The target was the bacterial TdcF protein.

Target sequence: MSIKRYGTPTKPGALPFSKAAGADGWLFVSGQVPRDADGEIVTGNITVQARVTLENLKKVLESAGYSLEDVVRVNVFLDDPRDFAGFNKVYAQFFTAEHAPARVCVQAMMMSDLRVEVDCVAYKKD

Starting nanobody (VHH) binder, numbered sequentially along the chain: QVQLQESGGGLVQAGGSLRLSCAASGSTFNIYEMGWYRQAPGKQRELVAAITSTGRTFYANSVKGRFTISRDNAANTVYLQMNSLKPEDTAVYYCNVTQLLSFYDTEEYWGQGTQVTVSS

In silico complex, binder last:
């Protein structure tokens, strides 16, 4: 068996991480942040930033042949715990009770000035 | 319920200044975030500036150094001082307020919008 990598860095000096990597039906998705297609942070409240971030997560999953229903684990990092309720309202638009993954949501200081980062682990039997 | 009253929009020449205000009234407990978004014709609504009840501020890159957000917590009023205005600042500006109803529940309110027009 071999490791499959998605979105591997191609430019000299790029940081050494892929958008996702997996093996044996498992996929590990790197932390997604509220960046647009041009790589710029989309400014806004938690409603705006959560939507962009979860859309980015969905796009990475789809690029590897997975869907949100294949997600088994979600890690949520919030800069301010006061955004917990607002984040959850948006989150419920992406993950249903029927296919709800295991989840953790904690406060964390981010590496950039943004409100939310999300990663996930997905599984799909080949 | 929270009601928002916006004021201060208008027509101004490039390089000029305007000050927007938005007063929240009604059941105004736990007003957490107050801010301003704008929408130009044919564009998506975007954040201009926001300020939390703890004093943390956020600015769009396009307005940093020119716009200043502040709030009066006792009056539940947010202000946006807009200096060095440019034609690209022309948009409808909307007040946005987030109220924490509980740890598990939040409510978001939007103003009716006020037009800002910057002529060359």
């Amino acid at each position: 068996m071999s490791i499959k990598r998605y979105g591997t860095p191609t430019k000299p000096g790029a940081l050494p991480f892929s958008k996702a990597a997996g093996a044996d039906g498992w996929l590990f998705v790197s932390g997604q942040v509220p960046r647009d297609a041009d790589g710029e942070i989309v400014t806004g409240n938690i409603t705006v930033q959560a939507r962009v971030t979860l859309e980015n997560l969905k796009k990475v999953l789809e690029s590897a042949g997975y869907s949100l229903e294949d997600v088994v684990r979600v890690n949520v990092f919030l800069d301010d715990p006061r955004d917990f309720a607002g984040f959850n309202k948006v989150y419920a638009q992406f993950f249903t009770a029927e296919h709800a993954p295991a989840r953790v949501c904690v406060q964390a200081m981010m590496m950039s000035d943004l409100r939310v980062e999300v990663d996930c682990v997905a599984y799909k039997k080949d | 319920q929270v009601q928002l009253q916006e004021s201060g929009g208008g027509l101004v020449q490039a390089g000029g200044s305007l000050r927007l205000s938005c007063a929240a009234s009604g059941s105004t407990f736990n007003i957490y975030e107050m801010g301003w978004y704008r929408q130009a014709p044919g564009k998506q609504r975007e954040l201009v500036a926001a300020i939390t009840s703890t004093g943390r501020t956020f600015y769009a890159n396009s307005v940093k150094g020119r716009f200043t957000i502040s709030r009066d917590n006792a009056a539940n009023t947010v202000y946006l001082q807009m200096n060095s205005l440019k034609p690209e600042d022309t948009a409808v500006y909307y007040c946005n307020v987030t109220q924490l109803l509980s740890f598990y529940d939040t409510e978001e309110y939007w103003g009716q919008g006020t037009q800002v027009t910057v002529s060359s």

Every structure and binding outcome here is a computed prediction, not a measurement.

The first variant, p.Arg56Tyr, replaced a CDR2 arginine that formed salt bridges with target Asp79 and Asp113. Basically, the mutation pushed predicted binding sharply downward, and the starting design remained the parent sequence. The variant could not be placed reliably on the target. Losing a positive charge beside two carboxylates probably hurt, and the rigid ring may also have fitted poorly.

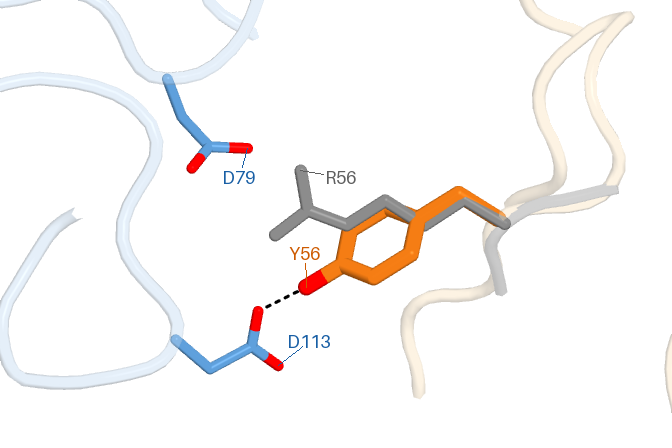
Binder p.Arg56Tyr is shown with the old side chain in gray, the new one in orange, and target Asp79 and Asp113 in blue. Each close-up shows one of several predicted models, with close polar atoms joined by dashes; a bond that most other predictions lack is treated as absent in the text.

In CDR3, p.Leu100Trp enlarged a leucine that rested against target Arg82. After this mutation, the binder was predicted to bind far more loosely than the parent sequence. No dependable model of the complex emerged, so crowding by the bulky indole was only a possible explanation.

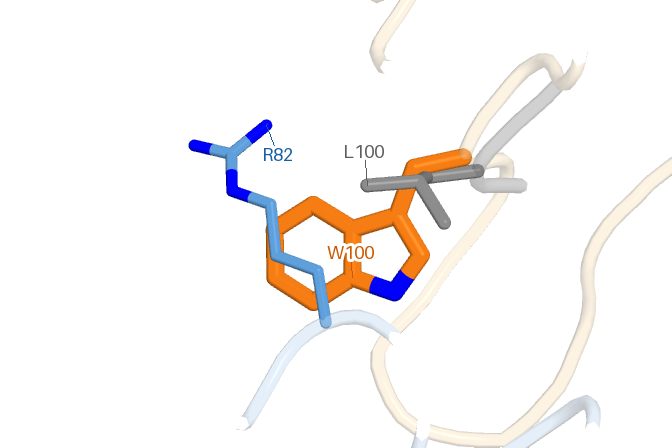
Binder p.Leu100Trp is shown with target Arg82.

The variant p.Phe58Trp + p.Thr106Ser changed a CDR2 phenylalanine lying against target Arg115, and a CDR3 threonine that touched target Ala85 and Lys89 and hydrogen-bonded to that lysine through its backbone. Compared with the parent sequence, predicted binding was better, and both mutations were carried forward. Binder Trp58 still lay against Arg115, while Ser106 kept the backbone bond without the packing. A broader ring may have covered the arginine better, but neither mutation was tested alone.

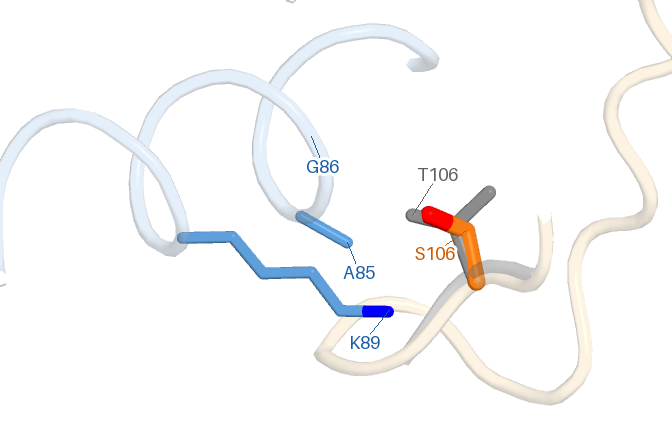
Binder p.Thr106Ser is shown with target Ala85, Gly86 and Lys89.

Next, p.Arg56Ser put a small polar residue in place of the arginine bridging target Asp79 and Asp113. Binding-wise, the variant was predicted to be impaired, and it was dropped. The serine made no lasting contact with the target, presumably because it had neither the reach nor the charge to engage the aspartates.

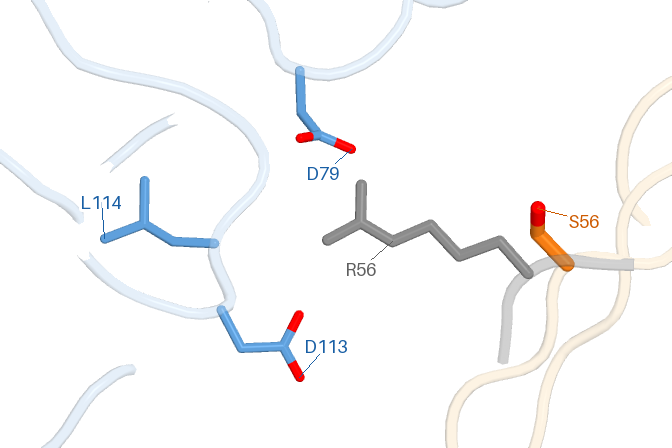
Binder p.Arg56Ser is shown with target Asp79, Asp113 and Leu114.

The variant p.Leu100Asp + p.Glu108Leu altered two CDR3 residues, the leucine against target Arg82 and a glutamate hydrogen-bonded to target Asn45. In short, the pair drove predicted binding far below that of the parent sequence. The modelled complex was too uncertain to read. Aspartate offered less nonpolar surface and leucine had no side-chain hydrogen-bonding group, so either or both could have been responsible.

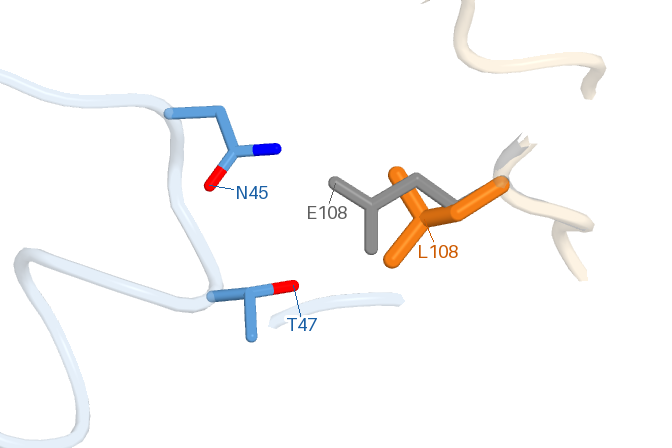
Binder p.Glu108Leu is laid onto the parent's pose, with target Asn45 and Thr47.

With p.Leu100Pro, the same leucine beside target Arg82 became a proline. After the change, the binder was expected to bind much more loosely, and the parent sequence stood. No trustworthy binding arrangement was found. Proline's short ring and restricted backbone might have both removed packing and distorted CDR3.

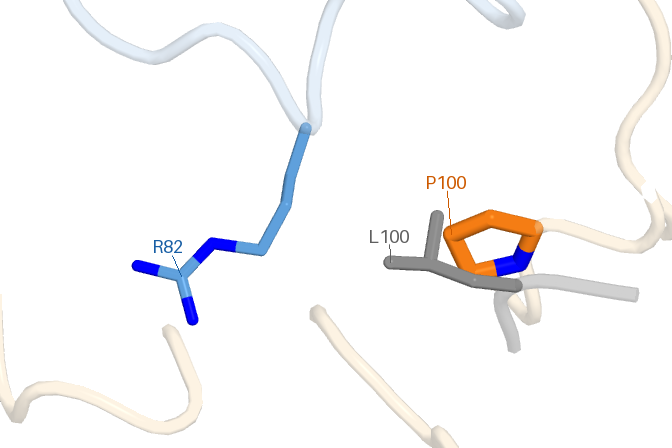
Binder p.Leu100Pro is shown with target Arg82.

In CDR1, p.Glu33Gln neutralized a glutamate that formed a salt bridge with target Arg115 but also sat near the like charge of target Asp83. Against the parent sequence, the prediction was far worse, so the glutamate stayed. The variant's contacts could not be assigned with confidence. Because glutamine is nearly the same size, the result suggested that attraction to Arg115 outweighed any repulsion from Asp83.

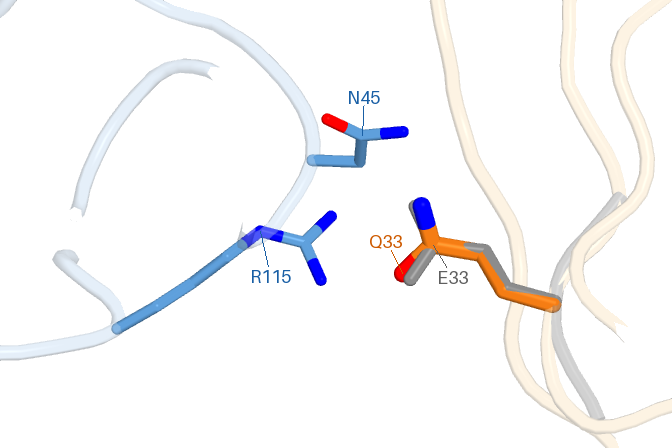
Binder p.Glu33Gln is laid onto the parent's pose, with target Asn45 and Arg115.

The mutation p.Ser53Asp added a negative charge at a CDR2 serine that had no consistent target contact. In terms of predicted binding, the variant was improved, and it became the parent sequence. Binder Asp53 formed a salt bridge with target Arg82, the likely source of the gain. Binder Tyr32 also changed partners, giving up its hydrogen bond to target Asp80 while gaining a hydrogen bond and packing with target Asp83.

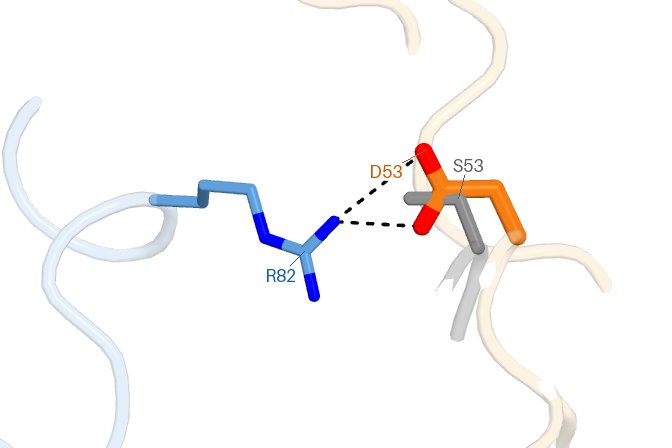
Binder p.Ser53Asp is shown with target Arg82.

On this background, p.Arg56Asn substituted a neutral amide for the arginine paired with target Asp79 and Asp113. Essentially, it pushed predicted binding downward and was not kept. Although asparagine can donate hydrogen bonds, it found no stable partner on the target. As with tyrosine and serine, polarity apparently could not replace a long, positively charged side chain.

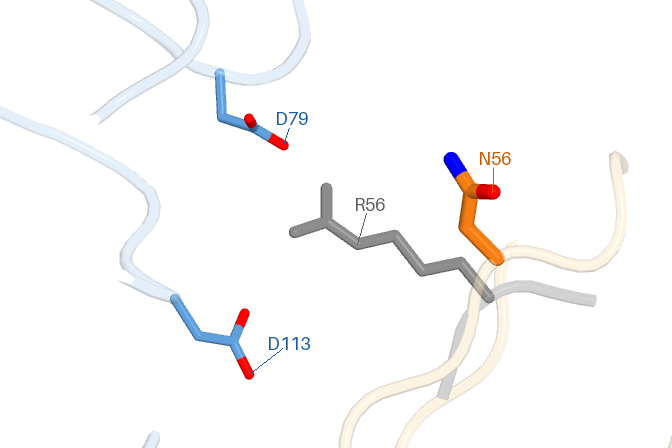
Binder p.Arg56Asn is shown with target Asp79 and Asp113.

The variant p.Trp58Ile exchanged the indole lying against target Arg115 for a branched aliphatic group. After this mutation, the binder was predicted to hold more loosely than the parent sequence. Isoleucine only grazed Arg115, suggesting that a flat aromatic face suited the arginine better. Binder Glu33 was also no longer close to target Asp83, but any relief of repulsion did not compensate.

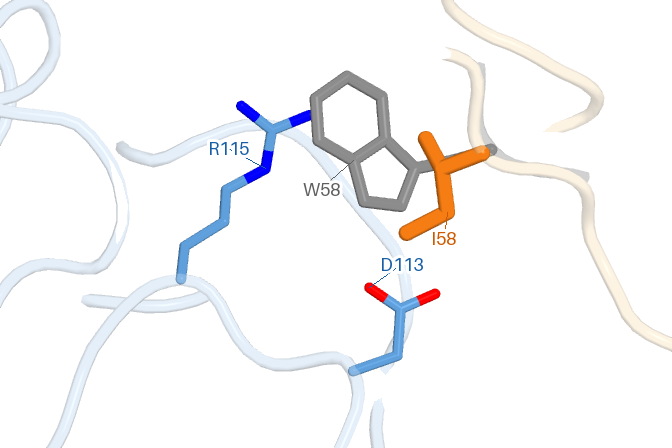
Binder p.Trp58Ile is shown with target Asp113 and Arg115.

In CDR3, p.Phe103Ala + p.Glu107Arg removed a ring that packed against target Phe84 and reversed the charge of a glutamate that just brushed target Lys89. Relative to the parent sequence, computed binding was far worse, and neither mutation was retained. Binder Ala103 scarcely reached target Phe84 and Ala85, the new arginine had no persistent contact, and binder Glu33 was again no longer near target Asp83. Lost aromatic packing and an unfavorable charge could both have contributed.

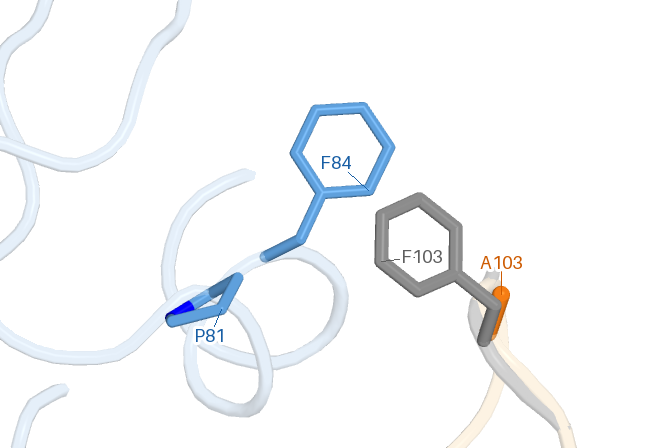
Binder p.Phe103Ala is shown with target Pro81 and Phe84.

The variant p.Thr98Ser + p.Phe103Tyr trimmed a CDR3 threonine in marginal contact with target Asn45 and added a hydroxyl to the ring against target Phe84. Binding-wise, it was modelled as impaired, leaving the parent sequence in place. Binder Ser98 made no regular contact, while Tyr103 still met Phe84. Binder Tyr32 gained a hydrogen bond to the backbone of target Arg82 but stopped packing against Asp83. The cost could not be assigned to either mutation.

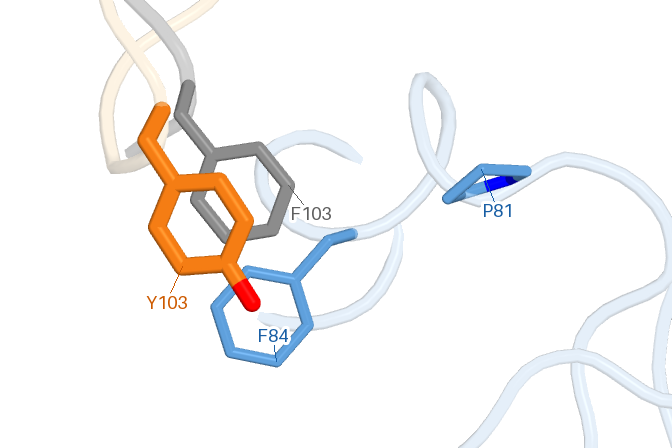
Binder p.Phe103Tyr is shown with target Pro81 and Phe84.

The single mutation p.Phe103Leu made the binder's partner for target Phe84 aliphatic. Put simply, it moved predicted binding downward, and phenylalanine was retained. Leucine still packed against Phe84, so the contacts alone did not explain the loss. The size and shape of an unsubstituted phenyl ring may have matched this patch more closely.

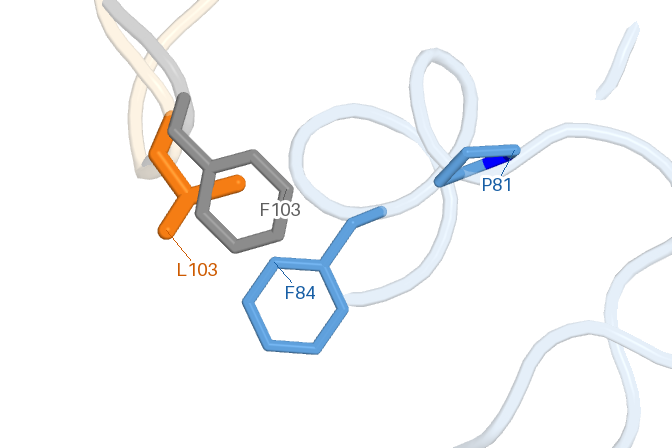
Binder p.Phe103Leu is shown with target Pro81 and Phe84.

Tried alone, p.Leu100Asp placed a carboxylate where leucine had leaned on target Arg82. After the substitution, the binder was expected to bind more loosely than the parent sequence. The aspartate made only glancing contact with Arg82 and formed no salt bridge. Together with the tryptophan and proline results, this suggested a need for a medium-sized, flexible nonpolar side chain, despite the positive charge nearby.

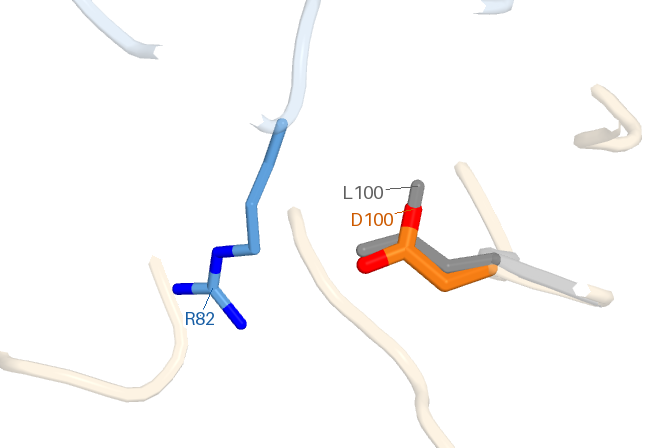
Binder p.Leu100Asp is shown with target Arg82.

Also tried alone, p.Glu107Arg reversed the charge of the glutamate at the edge of target Lys89. Set against the parent sequence, predicted binding was worse, and the mutation was discarded. The arginine touched Lys89 just as lightly, so the contacts offered little explanation. Charges act beyond direct contact, however, and a weak attraction may have become a repulsion.

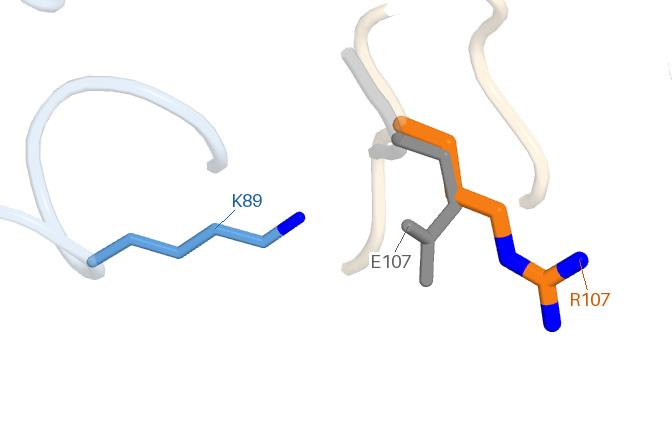
Binder p.Glu107Arg is shown with target Lys89.

In CDR2, p.Thr52Leu put a larger, nonpolar side chain in place of a threonine that skimmed target Arg82. As for predicted binding, the variant was improved, and the mutation was kept. The leucine made only light contact with target Asp80 and Arg82. It may have filled space beside the salt bridge made by binder Asp53, but such faint contacts did not establish a cause.

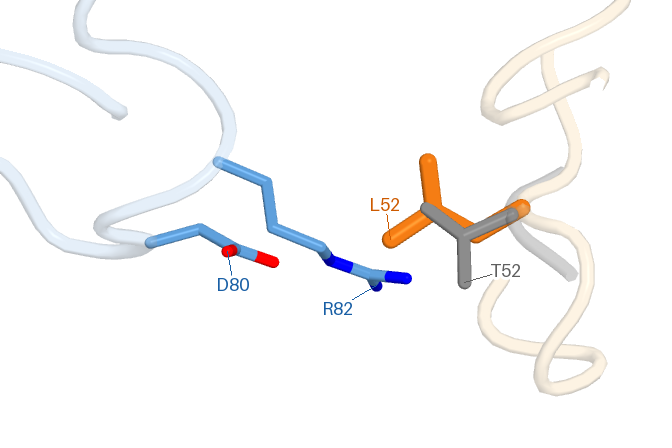
Binder p.Thr52Leu is shown with target Asp80 and Arg82.

The best design overall carried p.Thr52Leu + p.Ser53Asp + p.Phe58Trp + p.Thr106Ser. It was predicted to bind far better than the starting nanobody, and its interface was modelled with confidence.

Final sequence: QVQLQESGGGLVQAGGSLRLSCAASGSTFNIYEMGWYRQAPGKQRELVAAILDTGRTWYANSVKGRFTISRDNAANTVYLQMNSLKPEDTAVYYCNVTQLLSFYDSEEYWGQGTQVTVSS

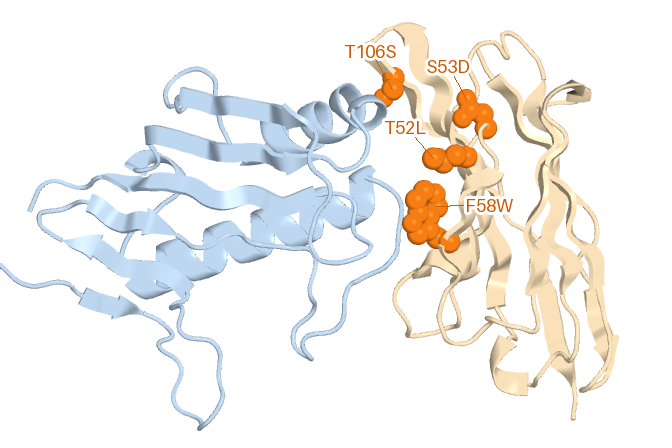
The final complex is shown with the target in pale blue, the binder in pale orange, and the side chains that differ from the start as orange spheres.

Taken together, the predictions favored a binder that matched the target's mixed charges site by site. Binder Arg56 paired with target Asp79 and Asp113, binder Glu33 with target Arg115, and binder Asp53 with target Arg82. Packing mattered alongside these pairs: a medium-sized nonpolar side chain at binder position 100 lay against target Arg82, and phenylalanine at 103 met target Pro81 and Phe84. An aromatic ring was preferred at binder position 58, where the final tryptophan covered target Arg115 and hydrogen-bonded to Asp113. Leucine was favored over threonine at 52, while serine at 106, which kept the backbone bond to target Lys89, was supported only in combination with Trp58.

Other contacts in the final model were never tested individually. Binder Tyr37, Asn96 and Glu108 hydrogen-bonded to target Asn45, with Glu108 also reaching target Thr47. Binder Leu47 lay against target Thr43 and Gly44, binder Tyr104 met target Phe84, and binder Tyr32 hydrogen-bonded to target Asp80 and Asp83.

The predictions argued against neutralizing binder Glu33 or Arg56, making position 107 positive, or replacing the rings at 58 and 103 with aliphatic groups. They also disfavored tryptophan, proline and aspartate at binder position 100: an acidic partner for target Arg82 helped at 53, where it added a contact, and hurt at 100, where it displaced existing packing.